# Fitting an antibody to the mixed surface of a rhodanese-like domain

A protein surface that mixes charged and hydrophobic groups poses a double problem. A binder must cover the nonpolar patches while compensating any charge it takes out of water. The target here, a rhodanese-like domain-containing protein from Haloferula, offers such a site, with acidic, basic and aromatic side chains close together.

Target sequence, possibly a single domain of the protein: MPADKLPDPASGFELSVKDVEALAPAIASGELCLVDCREQDEWDFNRITGATLVPLSSFAEAAEQVVNANKPTIVYCHHGIRSMRAASWLRSRGLEQSWSMRGGIDAWSDQIDSAVPKY

Starting antibody Fv: VH: EVQLVQSGAEVKKPGASVKVSCKASGYVFILFSMYWVRQAPGQGLEWIGEINPLNGETNFNEKFKSRATLTVDTSTSTAYLELSSLRSEDTAVYYCAREVPAEYWGQGTLVTVSS VL: DIQMTQSPSSLSASVGDRVTITCKASQNINRFLAWFQQKPGKAPKGLIRSATYLESGVPSRFSGSGSGTDFTLTISSLQPEDFATYYCQQSHETPITFGQGTKVEIK

Antibody residues are labelled heavy or light and numbered sequentially along each chain. All structures and outcomes below are computed by a structure prediction model, and real binding may differ.

## 1. Heavy F32M and light Y53I

Replacing aromatic residues in CDR-H1 and CDR-L2 with heavy F32M and light Y53I gives a far poorer predicted binder than the start. Originally, heavy F32 rests against target L56 and S57, and light Y53 against target D41. The edited antibody cannot be placed reliably, so its contacts are unknown. Either ring may matter, and the starting design remains the running best.

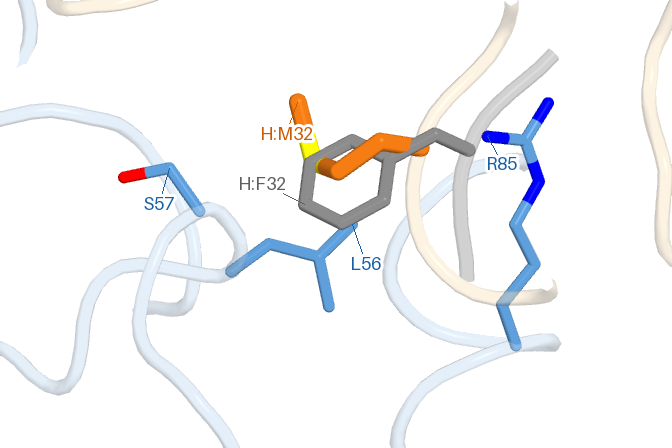
Heavy F32M near target L56, S57 and R85, with the old side chain gray, the new one orange and target residues blue. The close-ups each come from a single predicted structure, whose polar contacts are dashed; a bond that most other predictions lack is treated as absent in the text.

## 2. Heavy S33A

Heavy S33A removes a hydroxyl from CDR-H1 and is predicted to be beneficial. Serine forms a hydrogen bond to target R85, whereas alanine only grazes it. Meanwhile, heavy L54 gains contact with target M84. The hydrogen bond may contribute less than the packing that its removal allows. This edit is carried forward.

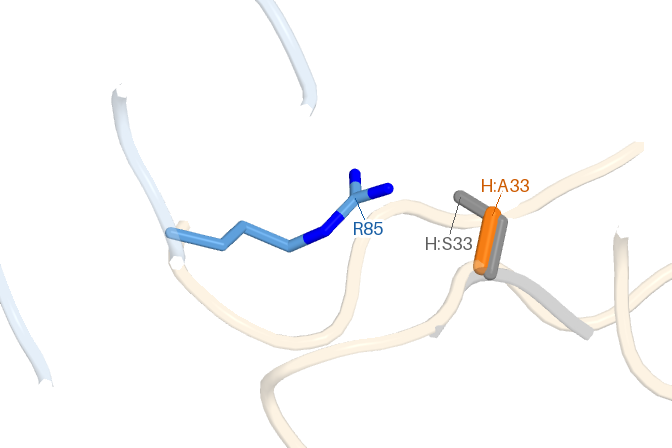
Heavy S33A beside target R85.

## 3. Heavy V28M and light R31Y

The calculation strongly disfavors heavy V28M in CDR-H1 combined with light R31Y in CDR-L1. In the running best, heavy V28 meets target W89 and light R31 lies against target F45. The candidate has no dependable binding geometry to show what becomes of these contacts, and neither edit can be singled out. Both are dropped.

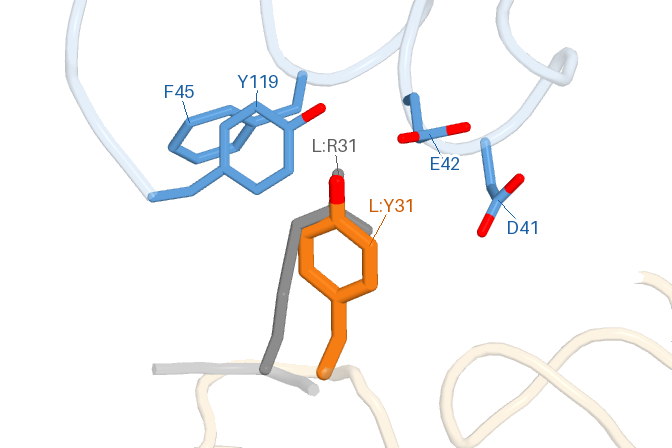
Light R31Y with target D41, E42, F45 and Y119.

## 4. Heavy I30L and light R49L

With heavy I30L and light R49L, the candidate is far inferior by the score. Heavy I30 in CDR-H1 only brushes target R85, but light R49, a framework residue, forms a salt bridge with target D41. Leucine cannot pair with a carboxylate, making the lost charge a plausible cause. However, the edits are not tested separately and the new complex is uncertain. The running best stands.

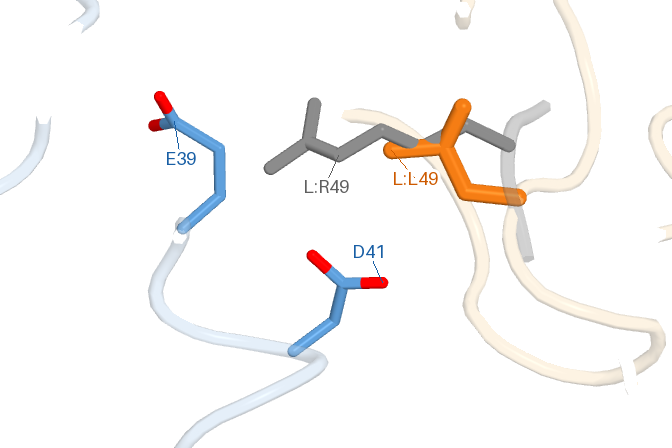
Light R49L near target E39 and D41.

## 5. Heavy F32Q/A33Y

The adjacent CDR-H1 edits heavy F32Q/A33Y are predicted to be strongly deleterious. A polar amide replaces the ring that covers target L56 and S57, and a bulky phenol replaces the methyl beside target R85. Lost packing and crowding are both conceivable, but no trustworthy arrangement emerges to distinguish them. Neither edit is kept.

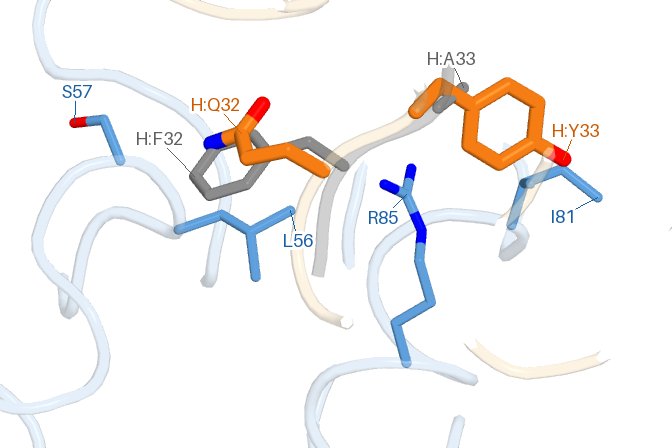
Heavy F32Q/A33Y with target L56, S57, I81 and R85.

## 6. Light R31I/F32G

Light R31I/F32G, in CDR-L1, yields a better predicted binder. Light I31 preserves the arginine's contact with target F45 and also reaches target Y119. Light F32 previously met that tyrosine, while its glycine replacement makes no lasting contact. A compact hydrocarbon may suit this aromatic patch better than a charged chain, and removing the neighboring ring may give it room. The pair enters the running best, with the credit undivided.

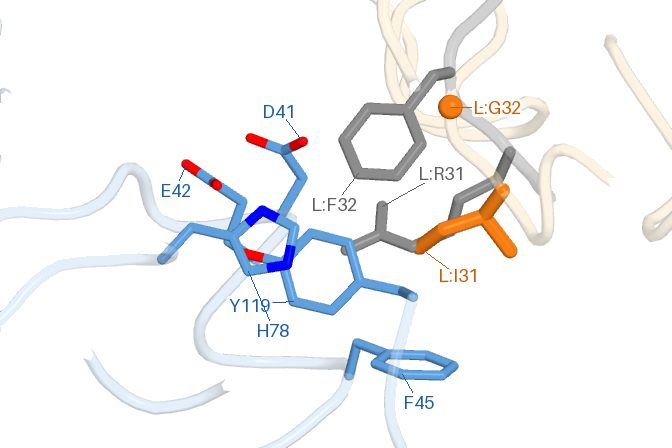
Light R31I/F32G with target D41, E42, F45, H78 and Y119.

## 7. Heavy L54F

Heavy L54F enlarges a hydrophobic residue in CDR-H2 and is strongly disfavored by the calculation. Leucine fits against target M84, R85 and S88, whereas phenylalanine retains R85 and S88 but loses M84. Because this edit stands alone, the penalty belongs to it. The flat ring probably follows the helix surface less well than the branched leucine, which is retained.

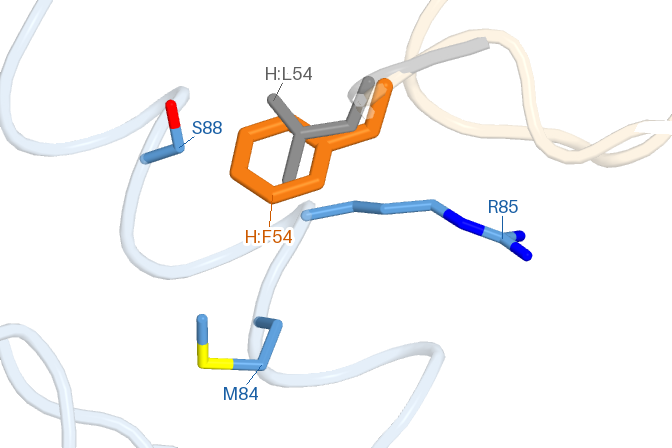
Heavy L54F beside target M84, R85 and S88.

## 8. Light N30I/I96L

The candidate carrying light N30I/I96L is superior by the score. At light position 30 in CDR-L1, both asparagine and isoleucine touch target Y119, but isoleucine can cover the ring without burying an amide. Light position 96 in CDR-L3 has no persistent target contact before or after. The first edit offers the simpler explanation, although an indirect effect of the second is possible. Both are carried forward.

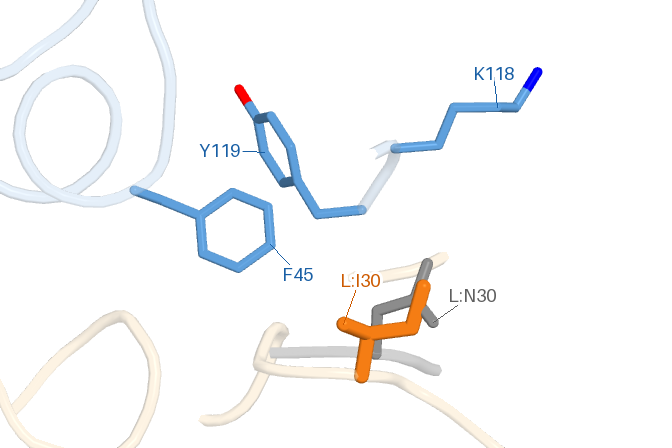
Light N30I near target F45, K118 and Y119.

## 9. Heavy I30V

Trimming a carbon from CDR-H1 with heavy I30V is predicted to be about neutral. Isoleucine skims target R85 and W89, and valine skims only R85. Such marginal contact appears to contribute little, and the running best keeps isoleucine.

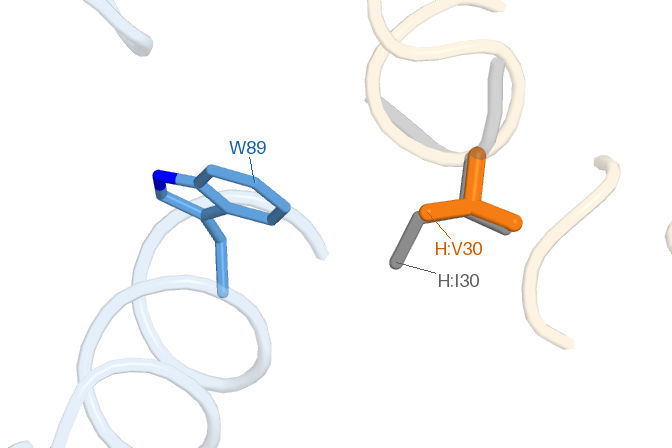
Heavy I30V near target W89.

## 10. Heavy L54A and light I31M

Together, heavy L54A and light I31M make a poorer predicted binder. The alanine still touches target R85 but gives up M84 and S88. Light I31 contacts only target F45 in the running best; methionine adds target Y119, and light I30 now reaches F45 as well. The loss on the heavy side plausibly outweighs these additions, though the methionine could carry its own cost. Both edits are set aside.

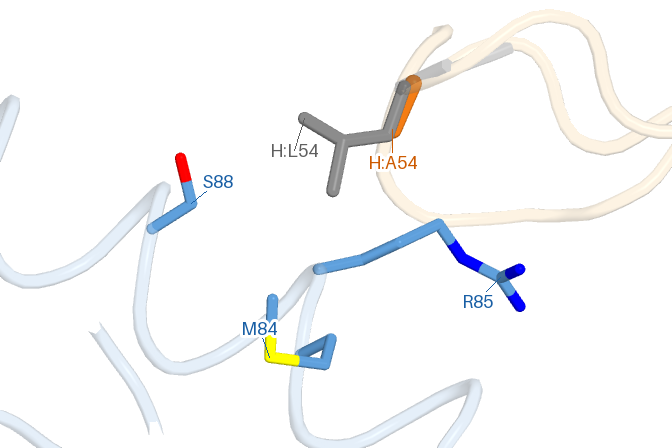
Heavy L54A beside target M84, R85 and S88.

## 11. Light S50H

Light S50H, in CDR-L2, leaves the score essentially unchanged. Histidine preserves serine's hydrogen bond to target D41, while its packing shifts from D41 to target E42. Elsewhere, heavy I30 settles against target W89 and light Y53 loses target Q40. These exchanges seem to balance, and serine stays.

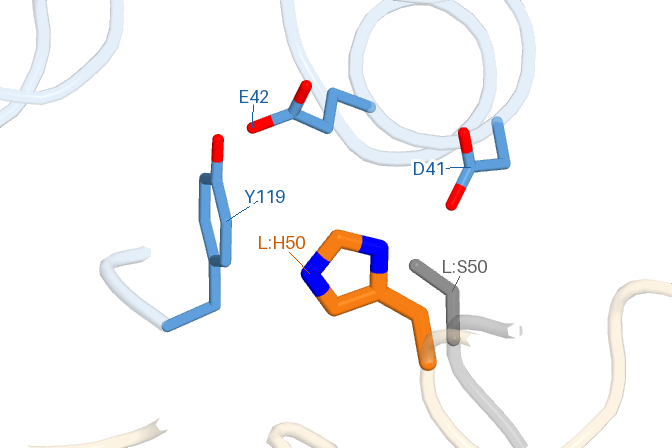
Light S50H with target D41, E42 and Y119.

## 12. Light Y53K/H92W

Light Y53K/H92W is predicted to be highly deleterious. Light Y53 lies across target Q40 and D41; lysine keeps D41, loses Q40 and forms a salt bridge with target D44. In CDR-L3, tryptophan presses against target Y119, which histidine hardly reached. The contacts alone do not explain so large a decline, although an exposed salt bridge often barely repays the cost of displacing water. The running best is unchanged.

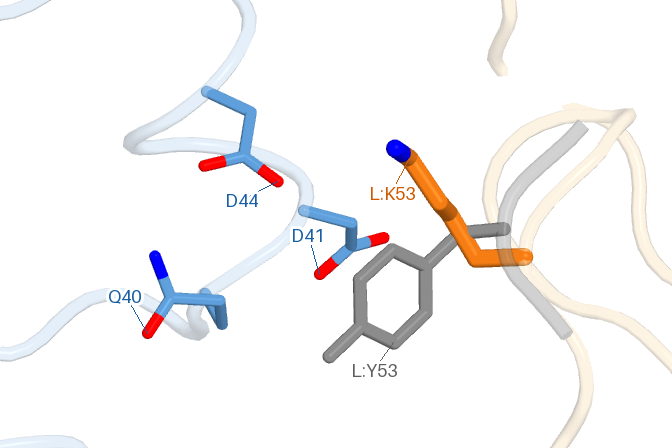
Light Y53K near target Q40, D41 and D44.

## 13. Heavy L54A and light Y53R

Pairing heavy L54A with light Y53R gives a candidate far inferior by the score. Alanine again surrenders target M84 and S88. Arginine, like lysine, stays on target D41 and trades Q40 for a salt bridge with D44. The decline exceeds that of candidate 10, which shares heavy L54A. This suggests that a cation replaces the tyrosine poorly, though no candidate tests that alone. Neither edit is adopted.

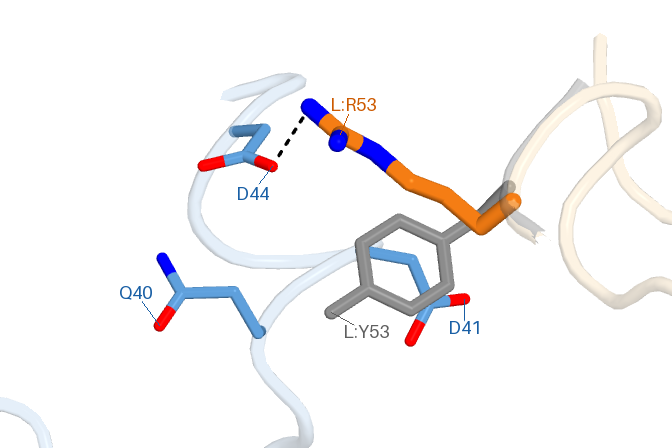
Light Y53R near target Q40, D41 and D44.

## 14. Light I31F

The calculation is roughly indifferent to light I31F. Phenylalanine maintains the contact with target F45 and adds Y119. Heavy I30 also gains target W89, while light Y53 exchanges its contact with target Q40 for a hydrogen bond to D44. The aromatic patch apparently accommodates a larger hydrophobic group without rewarding it. Isoleucine remains in the running best.

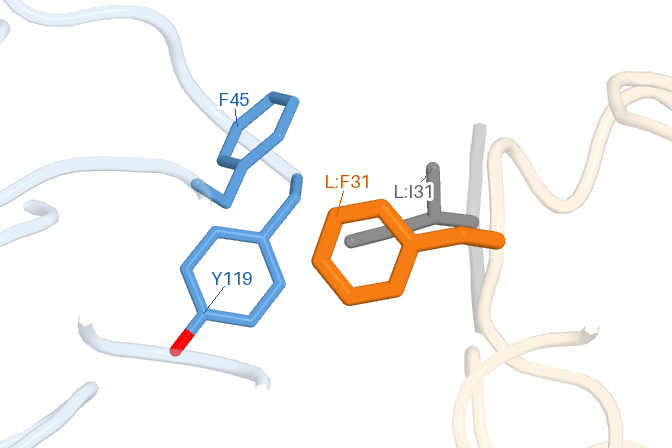
Light I31F beside target F45 and Y119.

## 15. Heavy L31F/E99D

Heavy L31F/E99D, spanning CDR-H1 and CDR-H3, produces a much poorer predicted binder. Like leucine, phenylalanine contacts target L56, F59, R85 and W89 and makes a backbone hydrogen bond to R85. Heavy E99 lies against target R82 and forms a salt bridge with R85, but the shorter aspartate loses both interactions and scarcely reaches R85. Heavy N52 also loses its packing against that arginine. Insufficient reach of the acid is a likely explanation, though strain from the larger ring cannot be excluded. Both edits are discarded.

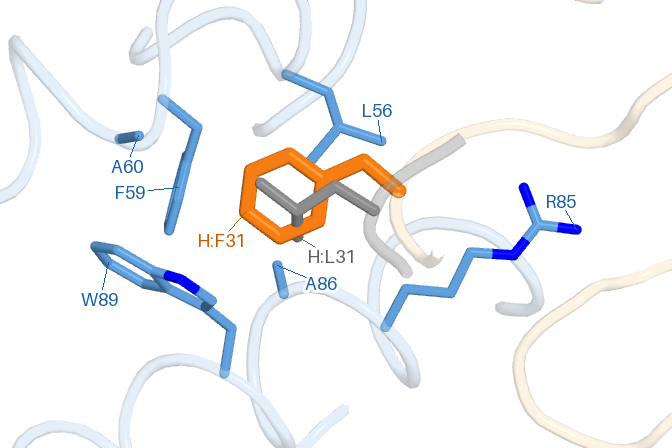
Heavy L31F among target L56, F59, A60, R85, A86 and W89.

## 16. Light I30L/S50Y

Light I30L/S50Y is heavily disfavored by the calculation. Leucine preserves the contact with target Y119. Tyrosine spreads over target D41, E42 and Y119, and its hydrogen bond goes to E42 where serine's went to D41. Heavy L54 loses target M84, and light Y53 loses target Q40. Since histidine is tolerated at light position 50, the still larger tyrosine may be displacing the antibody, but the leucine could also contribute. Neither edit is kept.

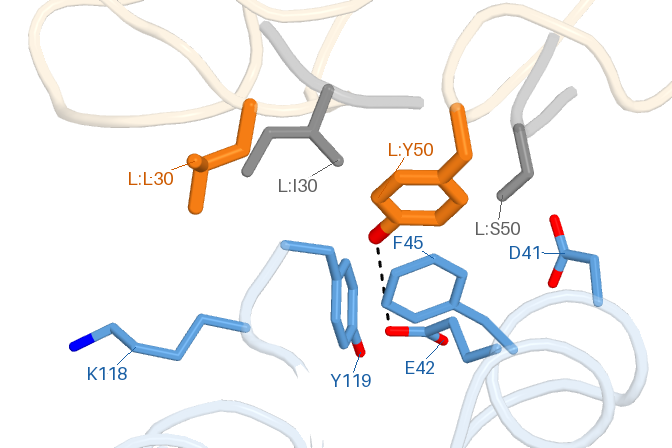
Light I30L/S50Y with target D41, E42, F45, K118 and Y119.

## What the site asks of a binder

The best design overall is candidate 8, which carries heavy S33A and light N30I/R31I/F32G/I96L. It is a far better predicted binder than the start, and its interface is modelled with confidence.

Final sequence: VH: EVQLVQSGAEVKKPGASVKVSCKASGYVFILFAMYWVRQAPGQGLEWIGEINPLNGETNFNEKFKSRATLTVDTSTSTAYLELSSLRSEDTAVYYCAREVPAEYWGQGTLVTVSS VL: DIQMTQSPSSLSASVGDRVTITCKASQNIIIGLAWFQQKPGKAPKGLIRSATYLESGVPSRFSGSGSGTDFTLTISSLQPEDFATYYCQQSHETPLTFGQGTKVEIK

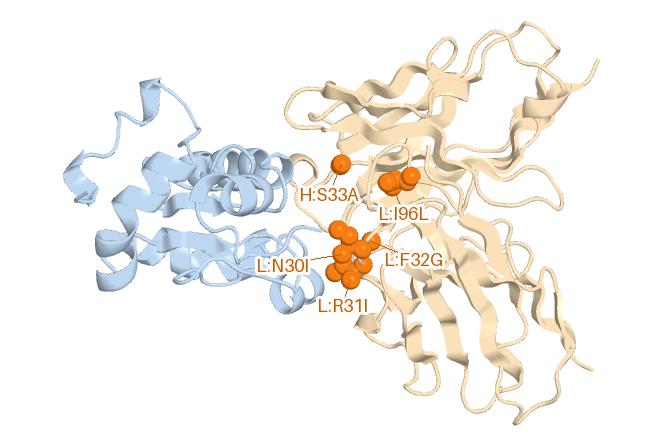
The final complex, with the target pale blue, the binder pale orange and side chains that differ from the start shown as orange spheres.

Around target R85, the predictions favor closely fitted hydrophobic groups alongside polar partners. Heavy V28, L31 and F32 cover the patch formed by target L56, S57, F59 and W89. Heavy N52 hydrogen-bonds to the arginine, and heavy E99 supplies an acid long enough to pair with it. Alanine is preferred to serine at heavy position 33, and leucine at heavy position 54 reaches target M84 where phenylalanine and alanine do not.

At target D41, the favored arrangement combines the positive charge of light R49, a small or moderate hydrogen-bonding side chain at light position 50, and the ring of light Y53. Against target F45 and Y119, the predictions favor hydrophobic residues at light positions 30 and 31, with glycine at 32 as part of that combination.

The calculations argue most directly against phenylalanine at heavy position 54. Paired edits also caution against removing the rings of heavy F32 or light Y53, neutralizing light R49, or shortening heavy E99 or L54. On this surface, added contacts and new salt bridges tend to bring no predicted benefit when existing packing is lost along the way.